Designing a minibinder for a TRASH domain-containing protein

The target is a TRASH domain-containing protein from Tsarbombavirus BCP78, possibly a single domain of it. Its site combines an exposed strand, a helical stretch and neighboring loops, and is rich in aromatic side chains.

Target sequence: MLFVSNKRHYAVIKKYEDKEMQYRERIRELEATVAKLEREKGVQQQIDYRKHFPAKPHLIEVSPLLARTVLKNKVKYHPVYPFGKYTLDGIDIRTNDKFHDNEVRFHAWWDLPPIKCKQCGRAEEVKYAYPSDSPQFCNSTCFKTFMKKGSLAKEGK

Starting binder, 87 residues: MSDEEIVLEIIKEFRREYPGERIFVNVFLDDDGNYIIRLRIIGDDDDDDGSMVYDVYVYIYRDDKKNRVEVEISIVPTKNKKSIFFL

Co-folded model of the target and the binder:
């Protein structure tokens, strides 16, 4: 009787220990799932360029970790010569091996107001870049007229 | 448009996009004279501790030949106990 009672007692204890183990494994699985979902939500907010800058980027760079985990099913592959390319919402996306785990970089262009000729004020044909590397005049005539005007102002004062 | 006017315009856009959040702005120059804007954005109501959420670095490169600016916006998450979910 005592030995039968001991075997039955250990079997009951083992059943509860096995059940506790199952619950602990379930909890760990659920915690991992929650962490994954929260990471994905945070990354989605980080890669939403509209939250960070109004201009649509022409390139997004992401860490390799983000590319293979959170973004894996969200990027589209295009088999273009020579190496193919990936897009996210129609925007070119690439990995950068120097990035830390959750690093993201957006690249955007802003067009500036048209450059106006310093002599005539017109913007459509500002192409003359002498003496600097940036255009400041329509042509050499506007430049020479401007320089002559400046020289006369010094003399006439 | 001057580089300073571009910097101010970019700062205005970030303040417009984050109307309920605390944004701390610092402006630096790199070795080539290009502006760097650091925006330190502190998360709103979900961070009871008032912890930093992340830094945004905006790098501005003028292209005079094309009369445009290239803007690089780097988002660098900061690590804290509650923000580990931003990994």
């Amino acid at each position: 009787m005592l030995f039968v009672s001991n075997k039955r007692h250990y079997a009951v204890i083992k059943k509860y220990e096995d059940k506790e183990m199952q619950y602990r494994e379930r909890i760990r699985e659920l915690e991992a799932t929650v962490a994954k979902l929260e990471r994905e939500k945070g990354v989605q907010q980080q890669i939403d360029y509209r939250k960070h800058f109004p201009a649509k980027p022409h390139l997004i760079e992401v860490s390799p970790l983000l590319a293979r985990t959170v973004l894996k099913n969200k990027v589209k592959y295009h088999p273009v010569y020579p190496f193919g390319k990936y897009t996210l919402d129609g925007i070119d996306i690439r990995t950068n091996d120097k990035f830390h785990d959750n690093e993201v970089r957006f690249h955007a262009w802003w067009d500036l107001p048209p450059i106006k000729c310093k002599q005539c004020g017109r913007a459509e044909e500002v192409k003359y870049a002498y003496p600097s590397d940036s255009p400041q005049f329509c042509n050499s005539t506007c430049f020479k007229t401007f320089m002559k005007k400046g020289s006369l102002a010094k003399e006439g004062k | 448009m001057s580089d300073e006017e571009i910097v101010l315009e970019i700062i205005k856009e970030f303040r417009r996009e984050y109307p309920g959040e605390r944004i701390f702005v610092n402006v630096f120059l790199d070795d080539d004279g290009n502006y760097i804007i650091r925006l330190r954005i502190i998360g709103d109501d979900d961070d009871d501790d008032g912890s930093m959420v992340y830094d945004v670095y905006v790098y501005i490169y003028r292209d005079d030949k094309k009369n445009r600016v290239e803007v690089e916006i780097s988002i660098v998450p900061t690590k804290n106990k509650k923000s580990i979910f931003f990994l």

The binder's fourth strand pairs with the target backbone from V104 to L112, while its first helix lies against target H52, F53 and W110. All structures and outcomes here are computed predictions, not experimental results. Each candidate is made from the parent sequence, the best design so far. Residues belong to the binder unless marked as the target's.

Q: Do F14N, R68M and E72Y together impair predicted binding to the target?

A: Yes, predicted binding is severely impaired, and the parent sequence stays. In the parent, helix residue F14 rests on target H52 and F53, while strand residues R68 and E72 meet target W109 and H107. The candidate cannot be placed reliably on the target. Losing an aromatic side chain at 14 is a plausible cause, but no edit is isolated.

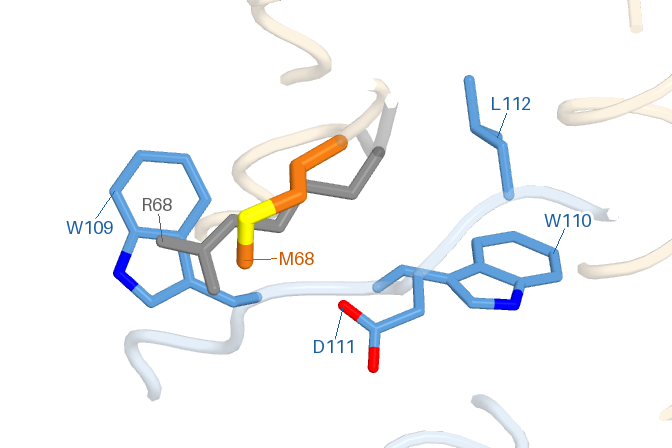
R68M is shown with the old side chain in gray, the new one in orange, and target W109, W110, D111 and L112 in blue. The close-ups each come from a single predicted structure, whose polar contacts are dashed; the text follows the consensus of the predictions, so the two can differ.

Q: If D47L, V71L and P77R were the only differences from the parent sequence, would predicted binding remain the same?

A: No, it is predicted to increase, and all three edits carry forward. Strand position 71 keeps its backbone hydrogen bond to target A108, while its longer side chain shifts from target F53 to W110. Farther along, R77 touches target G42, where proline touches target N102. Loop position 47 has no lasting contact either way. A better fit along the strand may explain the gain, though the credit cannot be divided.

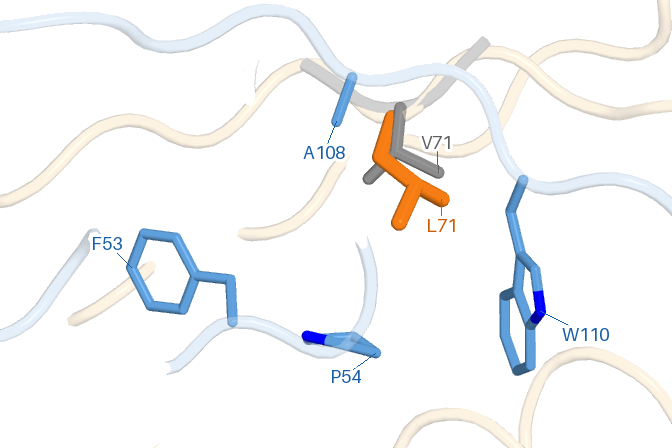
V71L is shown with target F53, P54, A108 and W110.

Q: How does the S74I candidate compare with the parent sequence in predicted affinity?

A: It outperforms the parent in the prediction, and S74I is kept. On the fourth strand, serine's hydrogen bond to target R105 gives way to packing against the same residue. Isoleucine favors strands and can cover arginine's hydrocarbon stem, and either property may help.

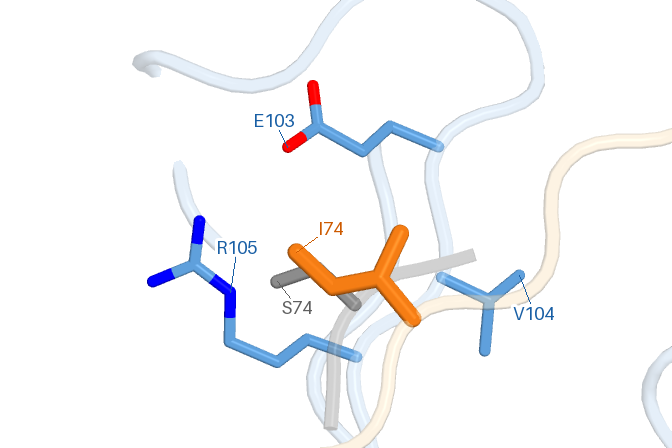
S74I is shown with target E103, V104 and R105.

Q: Do Y18T and E72M impair predicted binding?

A: No; predicted binding is left about intact, and the parent sequence stays. In the loop after the first helix, T18 still touches target Y49 and H52 but lacks tyrosine's hydrogen bond to the target Y49 backbone. M72 stays against target H107 and trades a salt bridge with target R105 for packing. Either these polar bonds are dispensable or the changes offset one another.

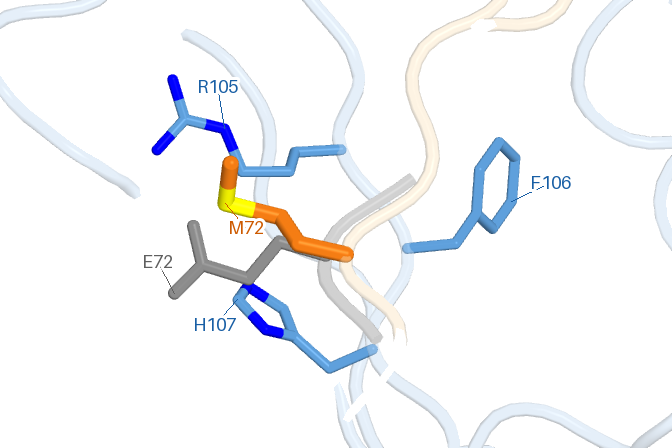
E72M is shown with target R105, F106 and H107.

Q: If I10M, N67R and V76Q were the only differences, would predicted binding remain the same?

A: No, it is predicted to decrease sharply, so the edits are dropped. Helix position 10 still meets target W110, loop position 67 keeps its bonds to the backbone of target L112 and P113, and strand position 76 remains without a stable contact. Elsewhere R68 gains a salt bridge to target D111, while E13, Y54 and I75 lose contact with target P54, Y49 and F53, respectively. The contacts at the edited positions do not explain the fall.

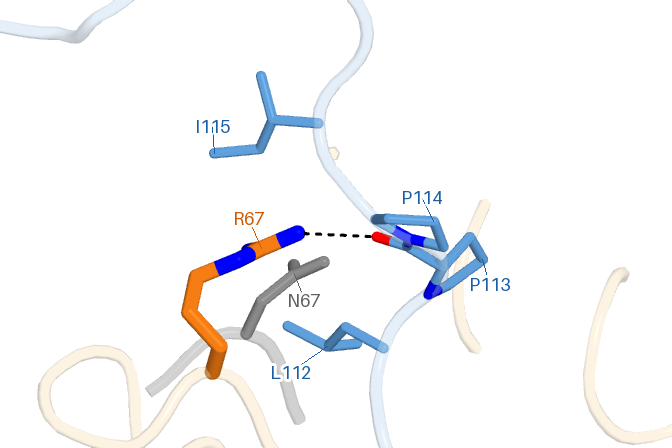
N67R is shown with target L112, P113, P114 and I115.

Q: How does E70L compare with the parent sequence in predicted affinity?

A: It is predicted to fall short and is set aside. Both side chains lie against target W109 from the fourth strand, but with leucine, nearby E72 loses its salt bridge to target R105, and Y18 and Y54 stop packing against target Y49. Glutamate may help hold the wider arrangement, though the contacts do not show how.

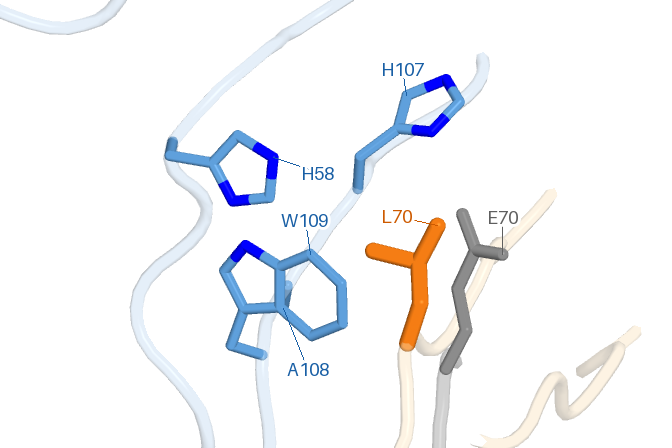
E70L is shown with target H58, H107, A108 and W109.

Q: Do E70R, I73M and L87N impair predicted binding?

A: Yes, predicted binding is impaired, and none is kept. R70 still touches target W109, with the charge reversed. On the same strand, M73 keeps target F53 and adds packing with target F106, while I75 loses target F53. Terminal position 87 makes no consistent contact. The charge reversal or the more flexible methionine could be responsible.

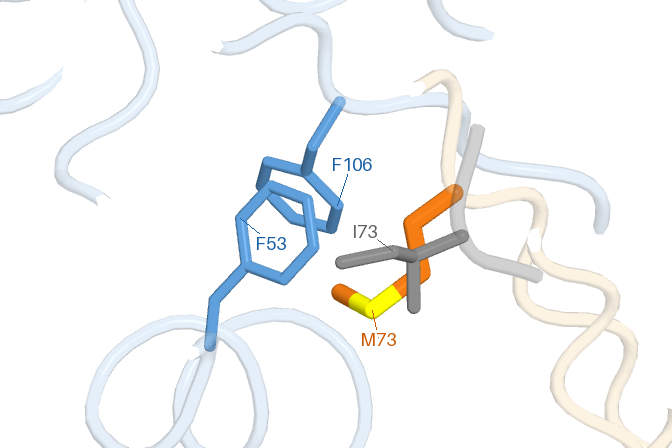
I73M is shown with target F53 and F106.

Q: If E17D and I75V were the only differences, would predicted binding remain the same?

A: No, it is expected to increase, and both edits join the parent sequence. The shorter loop residue D17 gives up target P54 but gains a hydrogen bond to target H52. Strand residue V75 retains target Q46, F53 and F106 and adds target Y49. Elsewhere, I6 and E9 come to rest on target W110, and F14 on target H52. The smaller side chains may let the binder seat more closely, though neither is tested alone.

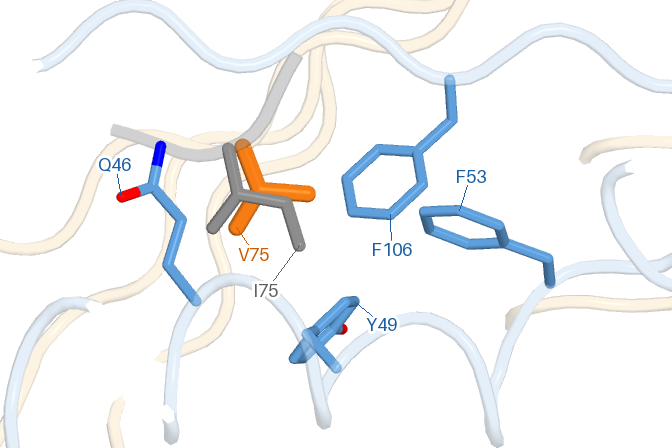
I75V is shown with target Q46, Y49, F53 and F106.

Q: How does the candidate with F14Y and R77H compare in predicted affinity?

A: It falls far short of the parent in the prediction and is discarded. Y14 gains a hydrogen bond to the backbone of target H52 but loses target P54, and D17 and Y18 no longer pack against target H52. H77 gains a backbone hydrogen bond to target N102 but loses arginine's hold on target Q45. The added hydroxyl may displace the neighboring loop, and histidine's shorter reach may also cost.

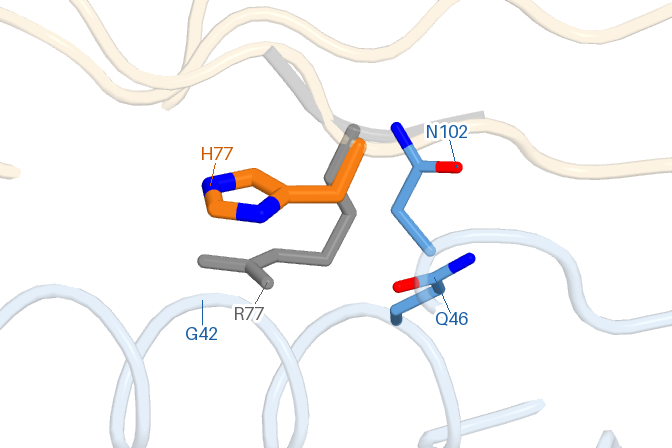
R77H is shown with target G42, Q46 and N102, with the old binder laid onto the new pose.

Q: Does E9W impair predicted binding?

A: Yes, modelled binding is impaired, so E9 stays. Tryptophan keeps this helix position's contact with target W110 and reaches target P113, but I6 loses target W110 and D17 loses its packing with target H52. The bulky ring may gain its extra contact at the expense of the helix's overall fit.

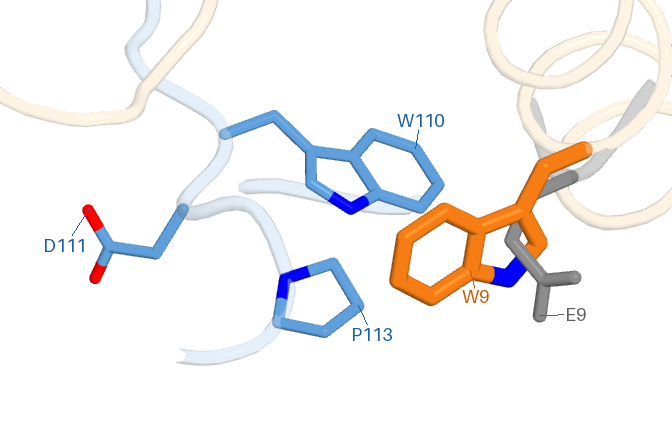
E9W is shown with target W110, D111 and P113.

Q: If E9D and R62E were the only differences, would predicted binding remain the same?

A: No, it is predicted to decrease greatly, and both are dropped. In the parent, E9 lies against target W110, and R62 on the third strand only grazes target L112. The candidate has no dependable bound structure, so the cause is uncertain. Aspartate's shorter reach and the charge reversal at 62 are both possibilities.

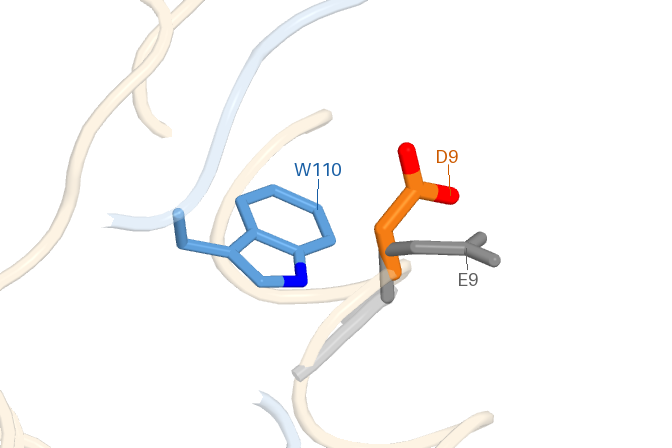
E9D is shown with target W110, with the candidate laid onto the parent's pose.

Q: How does the candidate with Y54W and R77L compare in predicted affinity?

A: Its predicted affinity falls short, and the parent sequence stands. On the third strand, position 54 moves from target Y49 to target Q45 and H52, and Y18 also loses its packing with target Y49. L77 keeps only target G42, losing target Q45 and Q46, and its side chain cannot hydrogen bond. Either loss could matter.

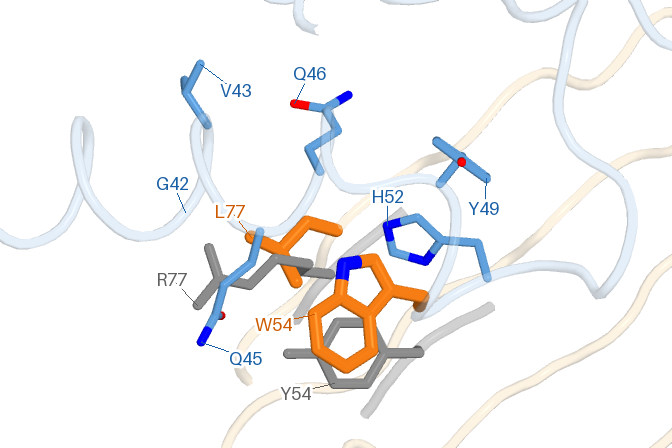
R77L and Y54W are shown with target G42, Q45, Q46, Y49 and H52.

Q: Does I73L impair predicted binding?

A: Yes, predicted binding is impaired, so I73 stays. Leucine keeps target F53 and the backbone bond to target F106, and adds packing with the latter. However, N67 loses a hydrogen bond to target L112, and I6 and D17 lose packing with target W110 and H52. Isoleucine, which branches next to the backbone, may hold the strand in a more suitable shape.

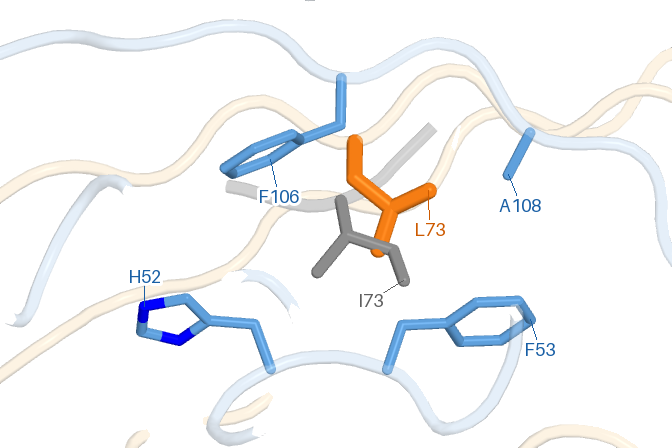
I73L is shown with target H52, F53, F106 and A108.

Q: If Y18H, E72N and I73Q were the only differences, would predicted binding remain the same?

A: No, it is predicted to decrease steeply, and none is kept. H18 merely brushes target H52, whereas tyrosine hydrogen bonds to target Y49 and H52. N72 exchanges the salt bridge to target R105 for a hydrogen bond to target H107. Q73 puts a polar amide against target F53 and F106, probably a poor match, though its share of the loss is unknown.

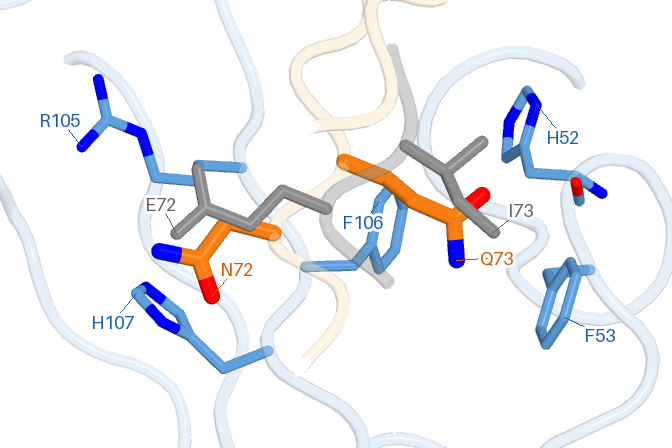
I73Q and E72N are shown with target H52, F53, R105, F106 and H107.

Q: How does the candidate with L47S and R77V compare in predicted affinity?

A: It is predicted to fall short and is not adopted. Loop position 47 loses only a glancing contact with target Q45. V77 reaches target Q46 alone, giving up target G42 and the hydrogen bond to target Q45. The shorter side chain at 77 seems the likelier cause, although it is not isolated.

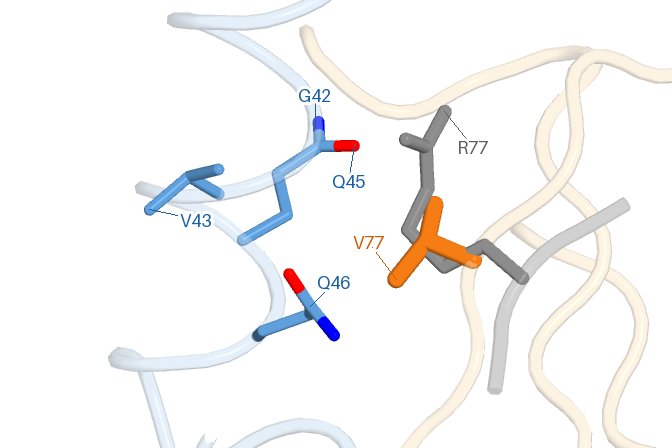
R77V is shown with target G42, V43, Q45 and Q46.

Q: Does V69F impair predicted binding?

A: No; predicted binding is essentially intact, and the parent keeps V69. Phenylalanine preserves the strand's backbone bond to target W110 and its contact with target L112. Positions 6, 9 and 69 stop packing against target W110, while E13 gains that contact and L71 gains one with target A108. These shifts may roughly cancel.

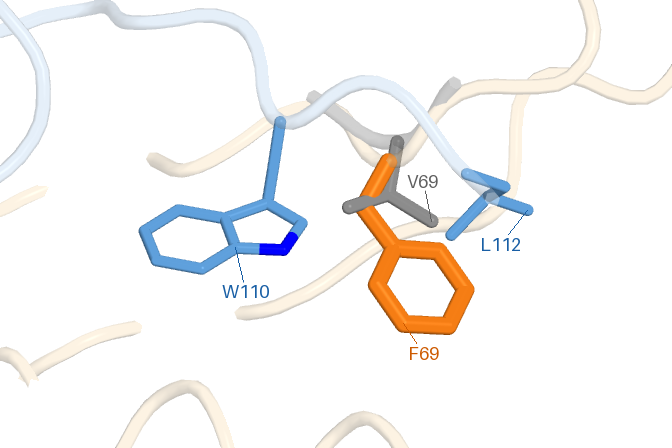
V69F is shown with target W110 and L112.

Q: If E9F, V69N and E70P were the only differences, would predicted binding remain the same?

A: No, a large decrease is predicted, and the parent sequence stays. In the parent, E9 and V69 lie against target W110, while E70 touches target W109 and hydrogen bonds to target H107. No trustworthy complex emerges for the candidate. Proline may distort the pairing strand, and a polar residue at 69 or bulk at 9 may contribute.

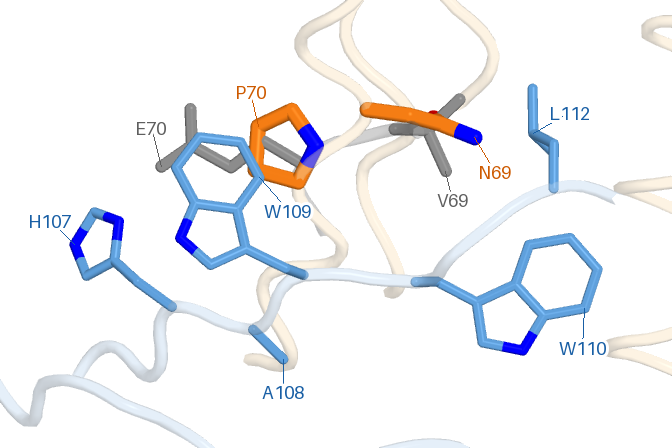
V69N and E70P are shown with target H107, A108, W109, W110 and L112, with the candidate laid onto the parent's pose.

The best design carries E17D, D47L, V71L, S74I, I75V and P77R, and is predicted to bind far better than the starting binder.

Final sequence: MSDEEIVLEIIKEFRRDYPGERIFVNVFLDDDGNYIIRLRIIGDDDLDDGSMVYDVYVYIYRDDKKNRVELEIIVVRTKNKKSIFFL

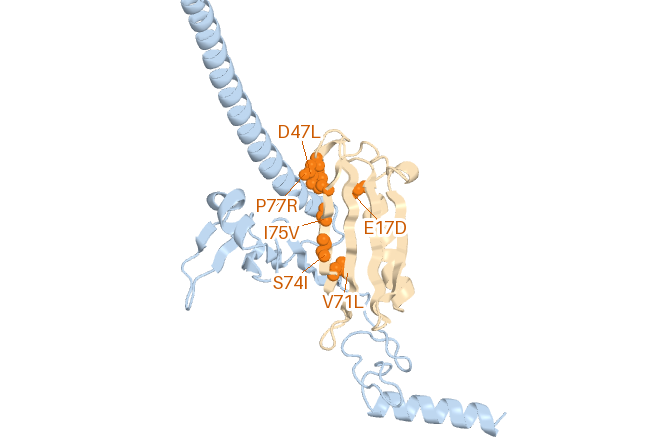
The final complex is shown with the target in pale blue, the binder in pale orange, and side chains that differ from the start as orange spheres.

The predictions favor a binder whose residues 67 to 73 pair with the target backbone from L112 to F106. Along that strand, isoleucine at 73 beside target F53 and isoleucine at 74 against target R105 have support from single edits, as does glutamate over leucine at 70. Grouped edits favor leucine at 71 against target W110, valine at 75 among the target's aromatic rings, and a long, hydrogen-bonding arginine at 77 near target Q45. Position 69 accepts valine or phenylalanine.

On the first helix and following loop, the predictions favor E9 beside target W110, with F14, D17 and Y18 around target H52, although threonine at 18 is tolerated alongside methionine at 72. They disfavor tryptophan at 9 and leucine at 73 and, less certainly, replacing F14 or R77 or putting proline at 70. An added local contact is no guarantee of better predicted binding when the rest of the interface shifts around it.